# Stepwise mutation of a nanobody against a glutaredoxin domain-containing protein

The target is a glutaredoxin domain-containing protein from Methanomicrobiales.

Target sequence: MAEVILYSQEKHPQCEVLKGALREQGVPYQEINIRTPEAVSELKRHGCLALEPPVIGVRMQDRFANVLTNDDLFWDGNLIREAVRDLVTGIR

Starting nanobody, numbered sequentially rather than by an antibody scheme: EVQLVESGGGLVQTGDSLRLSCAASGSINITFSFAWFRQAPGKQRELVARVTVSGMEVYADFAKVRFTISRDTAKQTVYLQMSSLRPEDTAVYYCAVEENHTIYWGQGTQVTVSS

The predicted pose of the binder on its target:
């Protein structure tokens, strides 16, 4: 079972847009503040050096399988909805 | 200063293949995020395909099987390989690159697909 972790920041417009899109697709997720030392360490351990929120981590069988950075999800500040569609397809 | 110049458009028939090219100049580096968009008359500009900095490829539904986005970093050029073209693919195709939250757009190249 895939687990979706949203690394976010309070009062961040892009984080709010992404959460809306995940909800529309019925994707459950855990939300973790990206600025916590635990989040930073986890993301760096898995090769994510770009810590601009939001970031999505995907765990399968209790291991990080994929990381989607802000750049993976947004273009010109707008959510690329096809990226969310592909995420949903990949975790089903 | 940064410029993107698209080429490779033209008039083709249904079923044909066509490769669009986008040459980058100036300080732009095509290893940043880049995309192809298209706009048909009377319609909004829509995503065709995108490659992110991490190398993730995202395609619109109409493009997912028939089109391939790519880059040649040595030539500072990005491509859109289009196969099995249909009249519905008729549009102006735009190359774009995002660098440090700034978007640079090309001027567009016309693709017209006849029956």
């Amino acid at each position: 079972m895939a687990e979706v972790i949203l690394y976010s920041q309070e009062k961040h417009p892009q984080c709010e847009v992404l959460k809306g899109a995940l909800r529309e697709q019925g994707v459950p997720y855990q939300e973790i503040n990206i600025r916590t030392p635990e989040a930073v360490s986890e993301l760096k351990r898995h090769g994510c050096l770009a810590l601009e929120p939001p970031v999505i981590g995907v765990r399968m069988q209790d291991r990080f399988a994929n990381v989607l950075t802000n750049d993976d999800l947004f273009w010109d500040g707008n959510l690329i909805r096809e990226a969310v569609r592909d995420l949903v397809t990949g975790i089903r | 200063e940064v410029q993107l110049v698209e080429s490779g458009g033209g008039l083709v028939q249904t079923g044909d293949s066509l490769r669009l090219s986008c040459a980058a100049s100036g300080s732009i580096n095509i290893t940043f995020s880049f995309a192809w968009f298209r706009q048909a008359p009377g319609k909004q500009r829509e995503l065709v395909a995108r490659v992110t900095v991490s190398g993730m490829e995202v395609y619109a539904d109409f493009a997912k099987v028939r089109f391939t986005i790519s880059r040649d970093t040595a030539k500072q050029t990005v491509y859109l390989q289009m196969s099995s073209l249909r009249p519905e693919d008729t549009a102006v195709y735009y190359c774009a690159v995002e660098e440090n939250h700034t978007i640079y757009w090309g001027q567009g190249t016309q693709v017209t697909v006849s029956s």

All structures and effects described here are model-based predictions, and none has been tested experimentally.

## CDR1 beside target Trp75

Step 1 introduces F34L in CDR1, where the binder's Phe34 only grazes target Trp75. Following this mutation, predicted binding is enhanced, and the variant becomes the template, the design on which further mutations are made. Leu34 has the same marginal contact, so the interface does not explain the gain. The smaller aliphatic side chain may fit better within the nanobody itself.

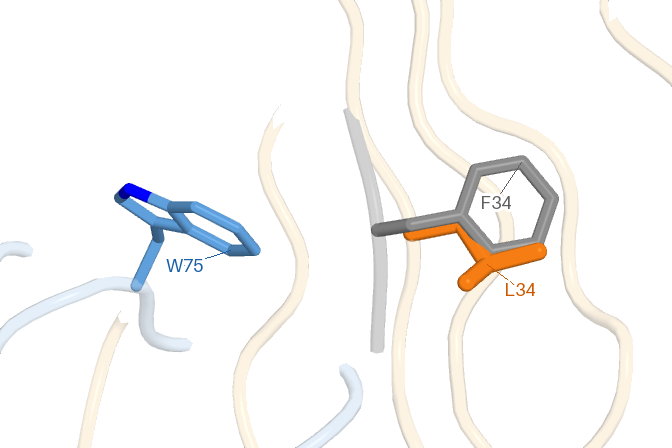
F34L near target Trp75, with the old side chain in gray, the new one in orange and the target in blue. In every panel, a dashed line is a polar contact in that particular model; some don't hold up in repeat predictions, and the text doesn't count them.

Step 2 makes S33H next door, replacing a serine in faint contact with target Asp71 and Trp75. The predicted verdict on this variant is strongly destabilizing for binding, and the template keeps Ser33. His33 rests against Asp71, which loses its salt bridge to binder Arg50 and its contacts with binder Val53. Arg50 gains contacts with target Ile80 and the Asp72 backbone. The imidazole ring probably crowds the aspartate and disturbs its partners.

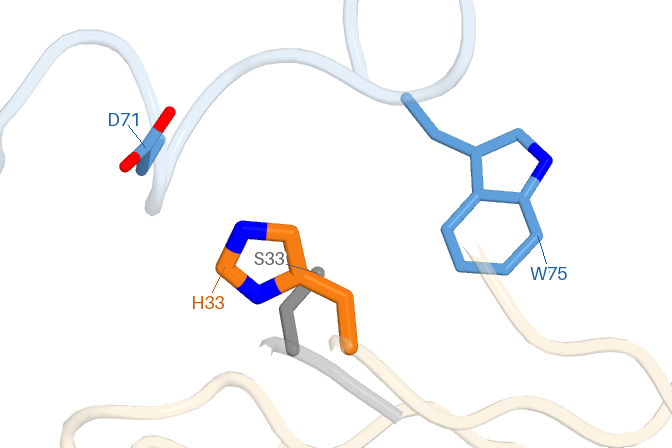
S33H with target Asp71 and Trp75.

## The loops around target Asp71, Asp72 and Trp75

Step 3 tests T52N in CDR2, where Thr52 lies against target Asp72 and hydrogen-bonds to it. According to the prediction, the variant binds about as well as the template, which is retained. Asn52 hydrogen-bonds to Asp72 and to the backbone of target Asp71, while binder Arg50 and Val53 undergo the same contact changes as in step 2. The new bonds may offset those lost, and losing the salt bridge is evidently not always costly.

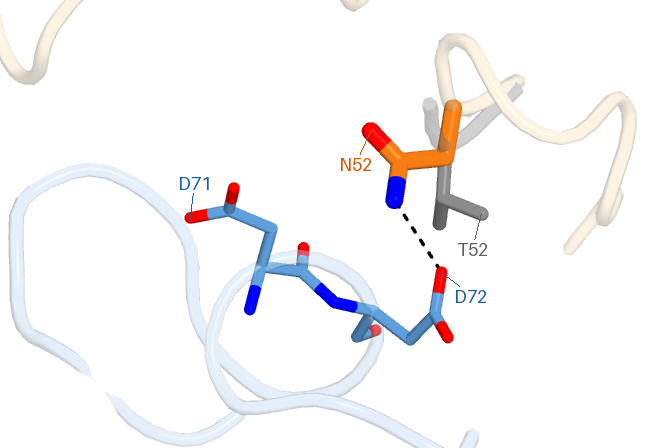
T52N with target Asp71 and Asp72.

Step 4 shortens a CDR3 side chain with E98D. Binder Glu98 leans on target Trp75, hydrogen-bonds to the Asp76 backbone and sits near the similarly charged Asp71. After E98D, the binder is expected to bind much as before, and the mutation is not adopted. Asp98 still meets Trp75 and remains near Asp71, but loses the hydrogen bond, which therefore seems dispensable.

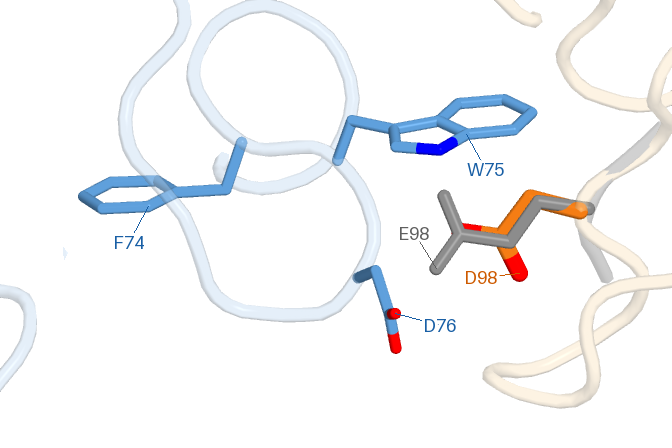
E98D with target Phe74, Trp75 and Asp76.

Step 5 combines T31N, T52S and I103V. Thr31 in CDR1 has no persistent partner, Thr52 engages target Asp72, and Ile103 in CDR3 covers target Trp75 and Asp76. Modeled together, the mutations appear to enhance binding, and all three enter the template.

Asn31 stays clear of the target, and Val103 preserves the isoleucine's contacts. Ser52 keeps the Asp72 hydrogen bond and also fits against target Asp71. Binder Arg50 adds contacts with target Ile80 and the Asp72 backbone, this time without giving up its salt bridge, while binder Glu98 now lies near the charge of Asp76. Smaller side chains may let the loops seat more closely, but no single mutation can be credited.

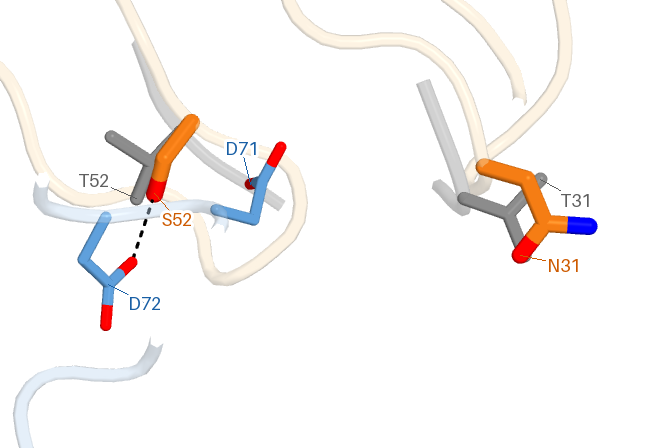
T52S and T31N, shown with target Asp71 and Asp72.

Step 6 enlarges three side chains with A35V, M56Y and V97I. Ala35 in CDR1 contacts target Trp75, Val97 in CDR3 skims it, and Met56 in CDR2 lies across target Leu68 and Asp72. Following these mutations, computed binding is reduced, and the template stands. Val35 and Tyr56 keep the same partners, whereas Ile97 has no lasting contact. Binder Leu47 reaches target Glu82, but binder His101 loses its hydrogen bond to target Glu52. The added bulk may disturb a close fit, although its effect cannot be assigned to one position.

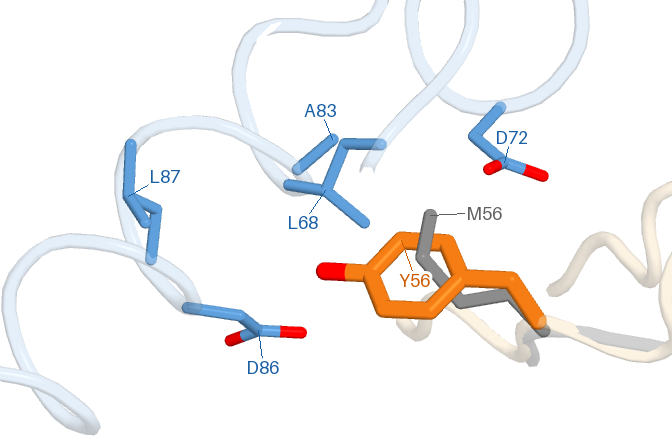
M56Y with target Leu68, Asp72, Ala83, Asp86 and Leu87.

Step 7 brings together F32Y, S33N and V53S. Binder Phe32 has no regular target contact, Ser33 brushes target Asp71 and Trp75, and Val53 holds Asp71 through packing and a backbone hydrogen bond. The prediction has this variant binding worse than the template, so it is set aside. Tyr32 remains out of contact, Asn33 presses on Asp71 and Trp75, and both Asn33 and Ser53 hydrogen-bond to Asp71. That aspartate loses its salt bridge to binder Arg50 and its packing with Ser52, suggesting that the new donors compete with a better arrangement.

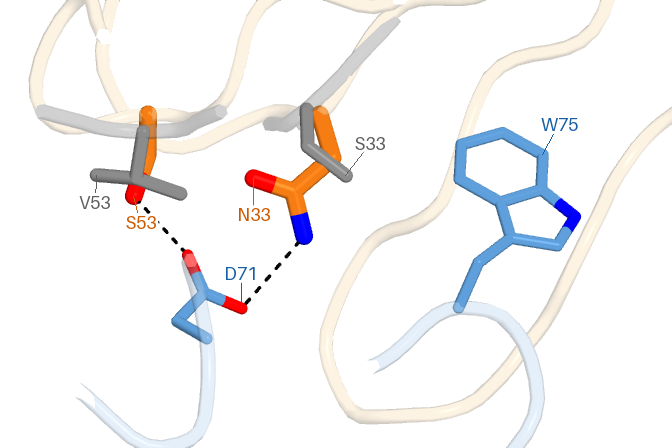
S33N and V53S with target Asp71 and Trp75.

## The interface margins and the surroundings of target Asp71

Step 8 places E57I in CDR2, where Glu57 makes only glancing contact with target Asp86. After the mutation, the model indicates that the nanobody likely binds as before, and Glu57 stays. Ile57 is just as peripheral, which may be why removing a negative charge near an aspartate brings no clear benefit.

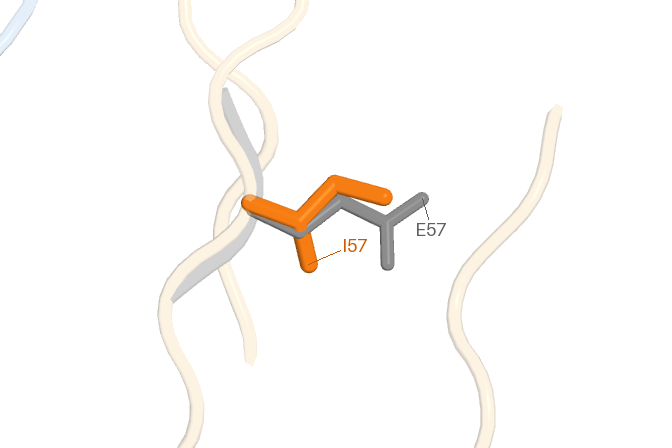
E57I, with no target residue near enough to be drawn.

Step 9 applies S33H to the template that now carries Ser52, with Ser33 still at the fringe of target Asp71 and Trp75. In this model the mutation appears to impair binding, and it is not kept. His33 again abuts Asp71, the binder's Arg50 salt bridge breaks, and Ser52 no longer packs against target Asp71 or Asp72. The penalty is milder than in step 2, but the site still seems too tight for a ring.

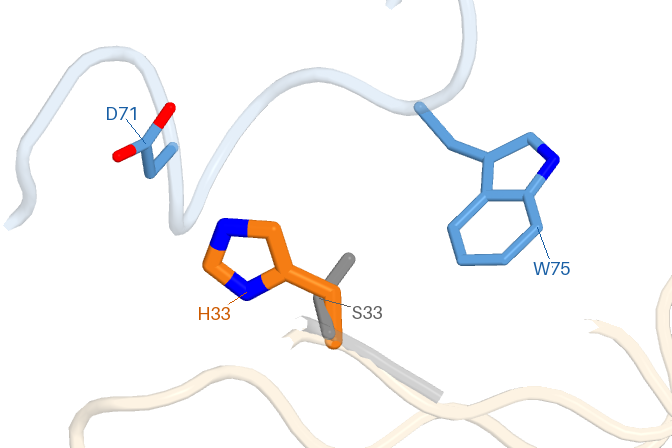
S33H with target Asp71 and Trp75.

Step 10 joins S33H to L34A and N100S. Binder Ser33 and Leu34 lightly touch target Trp75, Ser33 also borders Asp71, and Asn100 in CDR3 has no consistent partner. Following the three mutations, predicted binding is reduced, leaving the template unchanged. His33 contacts both target residues, while Ala34 remains marginal and Ser100 unengaged. Asp71 loses the salt bridge from binder Arg50, the packing from Ser52 and the backbone hydrogen bond from Val53. A smaller neighbor apparently does not make room for histidine.

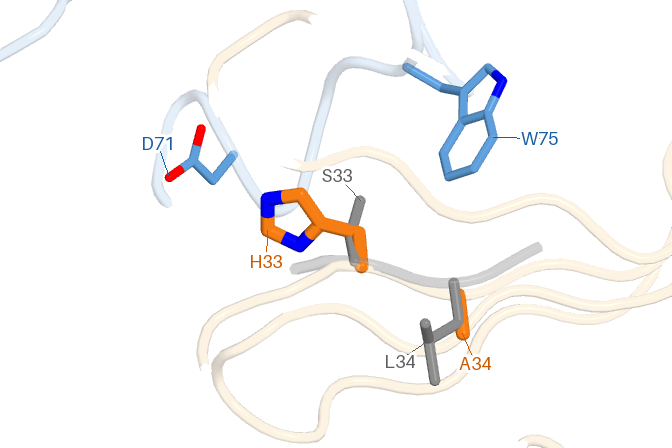
S33H and L34A with target Asp71 and Trp75.

Step 11 introduces T102Q at a CDR3 position without sustained target contact. The computed verdict is neutral for binding, and Thr102 is retained. Gln102 finds no partner either, consistent with a polar exchange outside the binding surface.

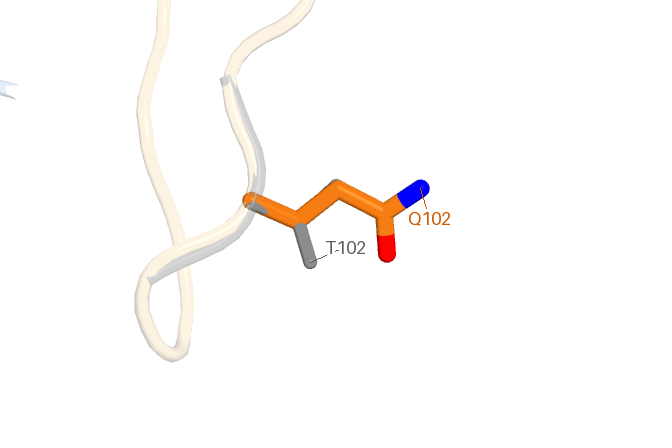
T102Q, with no target residue within drawing range.

Step 12 makes S52N, replacing the serine that nestles against target Asp71 and Asp72 and hydrogen-bonds to the latter. According to the prediction, the variant binds worse than the template, and Ser52 remains. As in step 3, Asn52 bonds to Asp72 and the Asp71 backbone, while the binder loses the Arg50 salt bridge and the Val53 contacts. Asparagine matches threonine in the earlier background but falls short of serine here, perhaps because this template already has the extra Arg50 contacts that compensated before.

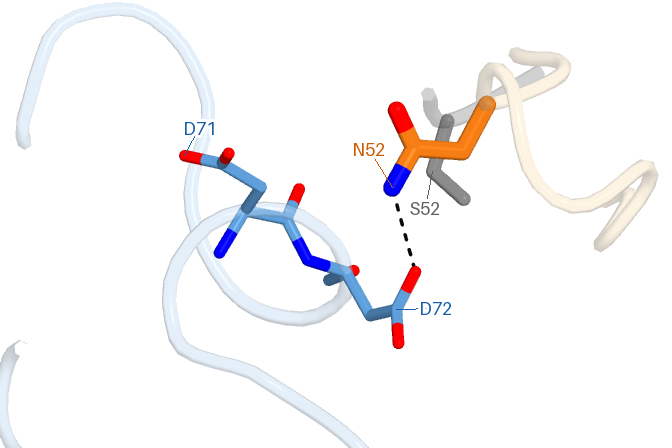
S52N with target Asp71 and Asp72.

## CDR2 across the target helices

Step 13 combines S52R, V58W and Y59Q. Binder Ser52 adjoins target Asp71 and Asp72, Val58 rests on target Glu82 and Ala83, and the Tyr59 backbone hydrogen-bonds to target Arg85. After these mutations, the binder is predicted to bind far more loosely, and the variant is dropped. It cannot be placed reliably on the target, so no new contacts can be described. Arginine and tryptophan may be too large for these sites, but the individual effects are unresolved.

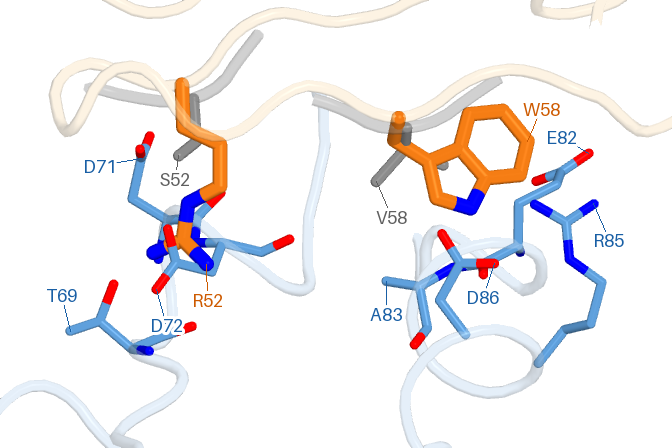
S52R and V58W laid onto the template's pose, with target Thr69, Asp71, Asp72, Glu82, Ala83, Arg85 and Asp86.

Step 14 tests R50M, S54I and H101Y. Binder Arg50 pairs with target Asp71, hydrogen-bonds to the backbone of Asp71, Asp72 and Phe74, and lies along Trp75 and Ile80. Binder Ser54 and His101 hydrogen-bond to target Asp72 and Glu52, respectively. When modeled, the combination appears to impair binding severely, and it is not carried forward.

The nanobody shifts on the target, where Met50 touches Asp72 and Trp75 and Ile54 meets Asn66 and Val67. Tyr101 contacts target Gln14, Glu52, Pro53, Asn70 and Asp71. Binder Ser33 engages both aspartates, but Ser52 and Val53 lose their hydrogen bonds to them. Methionine cannot replace arginine's charge or hydrogen-bond donors, which is a plausible cause, although the other mutations may contribute.

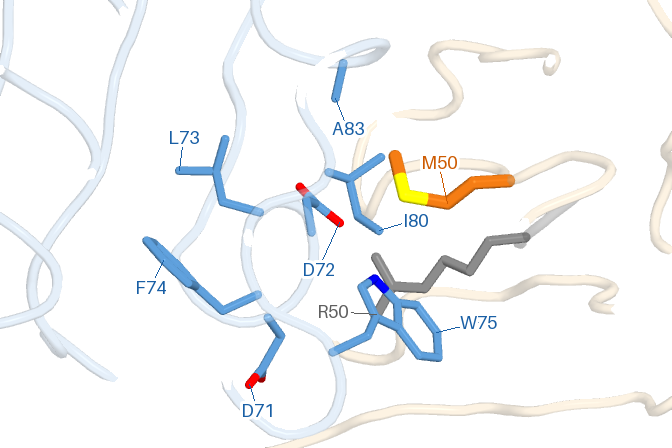
R50M with target Asp71 through Trp75, Ile80 and Ala83.

## CDR3 facing target Glu52 and Asp76

Step 15 introduces H101K, replacing the histidine that hydrogen-bonds to target Glu52. Following this mutation, predicted binding is essentially unaltered, and the template keeps His101. Lys101 forms a salt bridge with the same glutamate. The cost of desolvating and ordering a flexible lysine may cancel the added attraction.

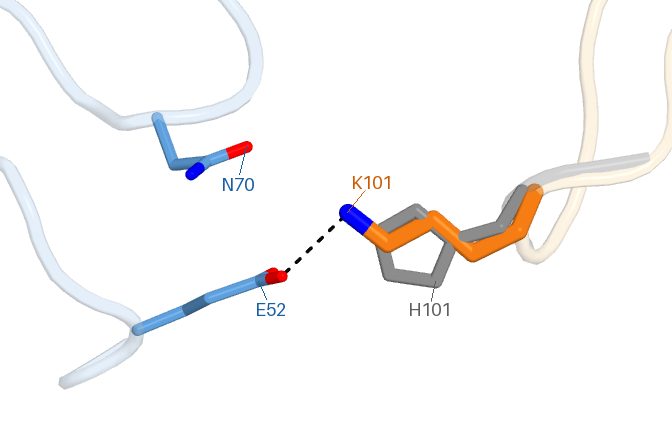
H101K with target Glu52 and Asn70.

Step 16 reverses a charge with E98K. Binder Glu98 contacts target Trp75 and hydrogen-bonds to the Asp76 backbone, close to that residue's negative charge. The predicted verdict is strongly destabilizing for binding, and Glu98 is kept. Lys98 lies against Trp75 and Asp76 without forming a salt bridge. Hydrogen bonds are also lost between binder Arg50 and the target Asp72 backbone, and between binder His101 and target Glu52. Since Asp98 is tolerated without the Asp76 bond, the likelier problem is lysine's length or charge unsettling the surrounding contacts.

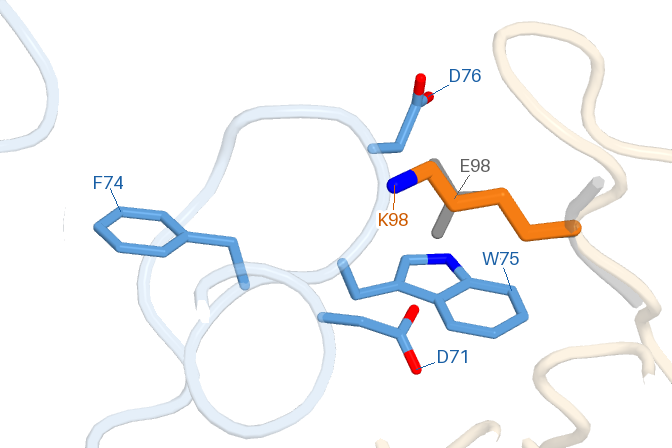
E98K with target Asp71, Phe74, Trp75 and Asp76.

## The interface as a whole

The best design is the template from step 5, carrying T31N, F34L, T52S and I103V. It is predicted to bind far better than the starting nanobody, and its interface is modeled with confidence.

Final sequence: EVQLVESGGGLVQTGDSLRLSCAASGSININFSLAWFRQAPGKQRELVARVSVSGMEVYADFAKVRFTISRDTAKQTVYLQMSSLRPEDTAVYYCAVEENHTVYWGQGTQVTVSS

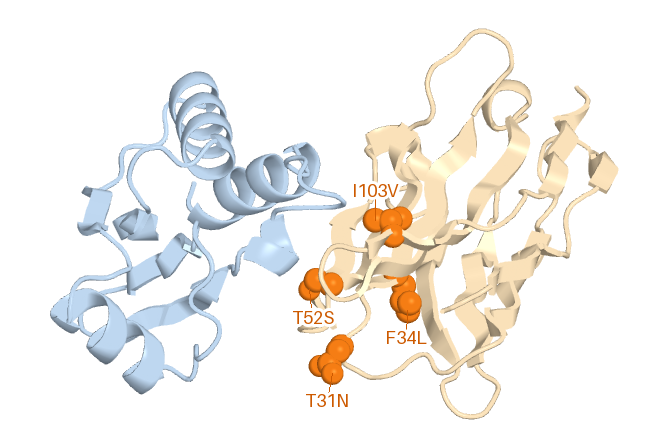
The final complex, with the target in pale blue, the binder in pale orange and side chains that differ from the start as orange spheres.

The predictions favor a binder organized around target Asp71, Asp72 and Trp75. Binder Arg50 reaches all three, supplying charge, hydrogen-bond donors and packing surface. Compact residues suit its surroundings, with serines at binder positions 33, 52 and 54 and a backbone hydrogen bond from Val53. The target's tryptophan is enclosed by binder Ala35, Phe37, Ala96, Val103 and an acidic residue at 98, while leucine is preferred to phenylalanine at 34.

Farther out, the favored design has moderately sized hydrophobic residues, Met56 and Val58, against target Leu68 and Ala83. Its framework residues Asp61 and Lys64 pair with target Arg85 and Asp86, and either histidine or lysine at 101 serves target Glu52.

The predictions disfavor histidine at 33, lysine at 98, and the tested combinations that remove Arg50, add competing donors around target Asp71 or enlarge several contact residues. Exchanges at peripheral positions 57 and 102 make little difference. Although this target surface is acidic, added positive charge brings no predicted gain at the positions tried, and a close fit that preserves the existing polar network appears to matter more.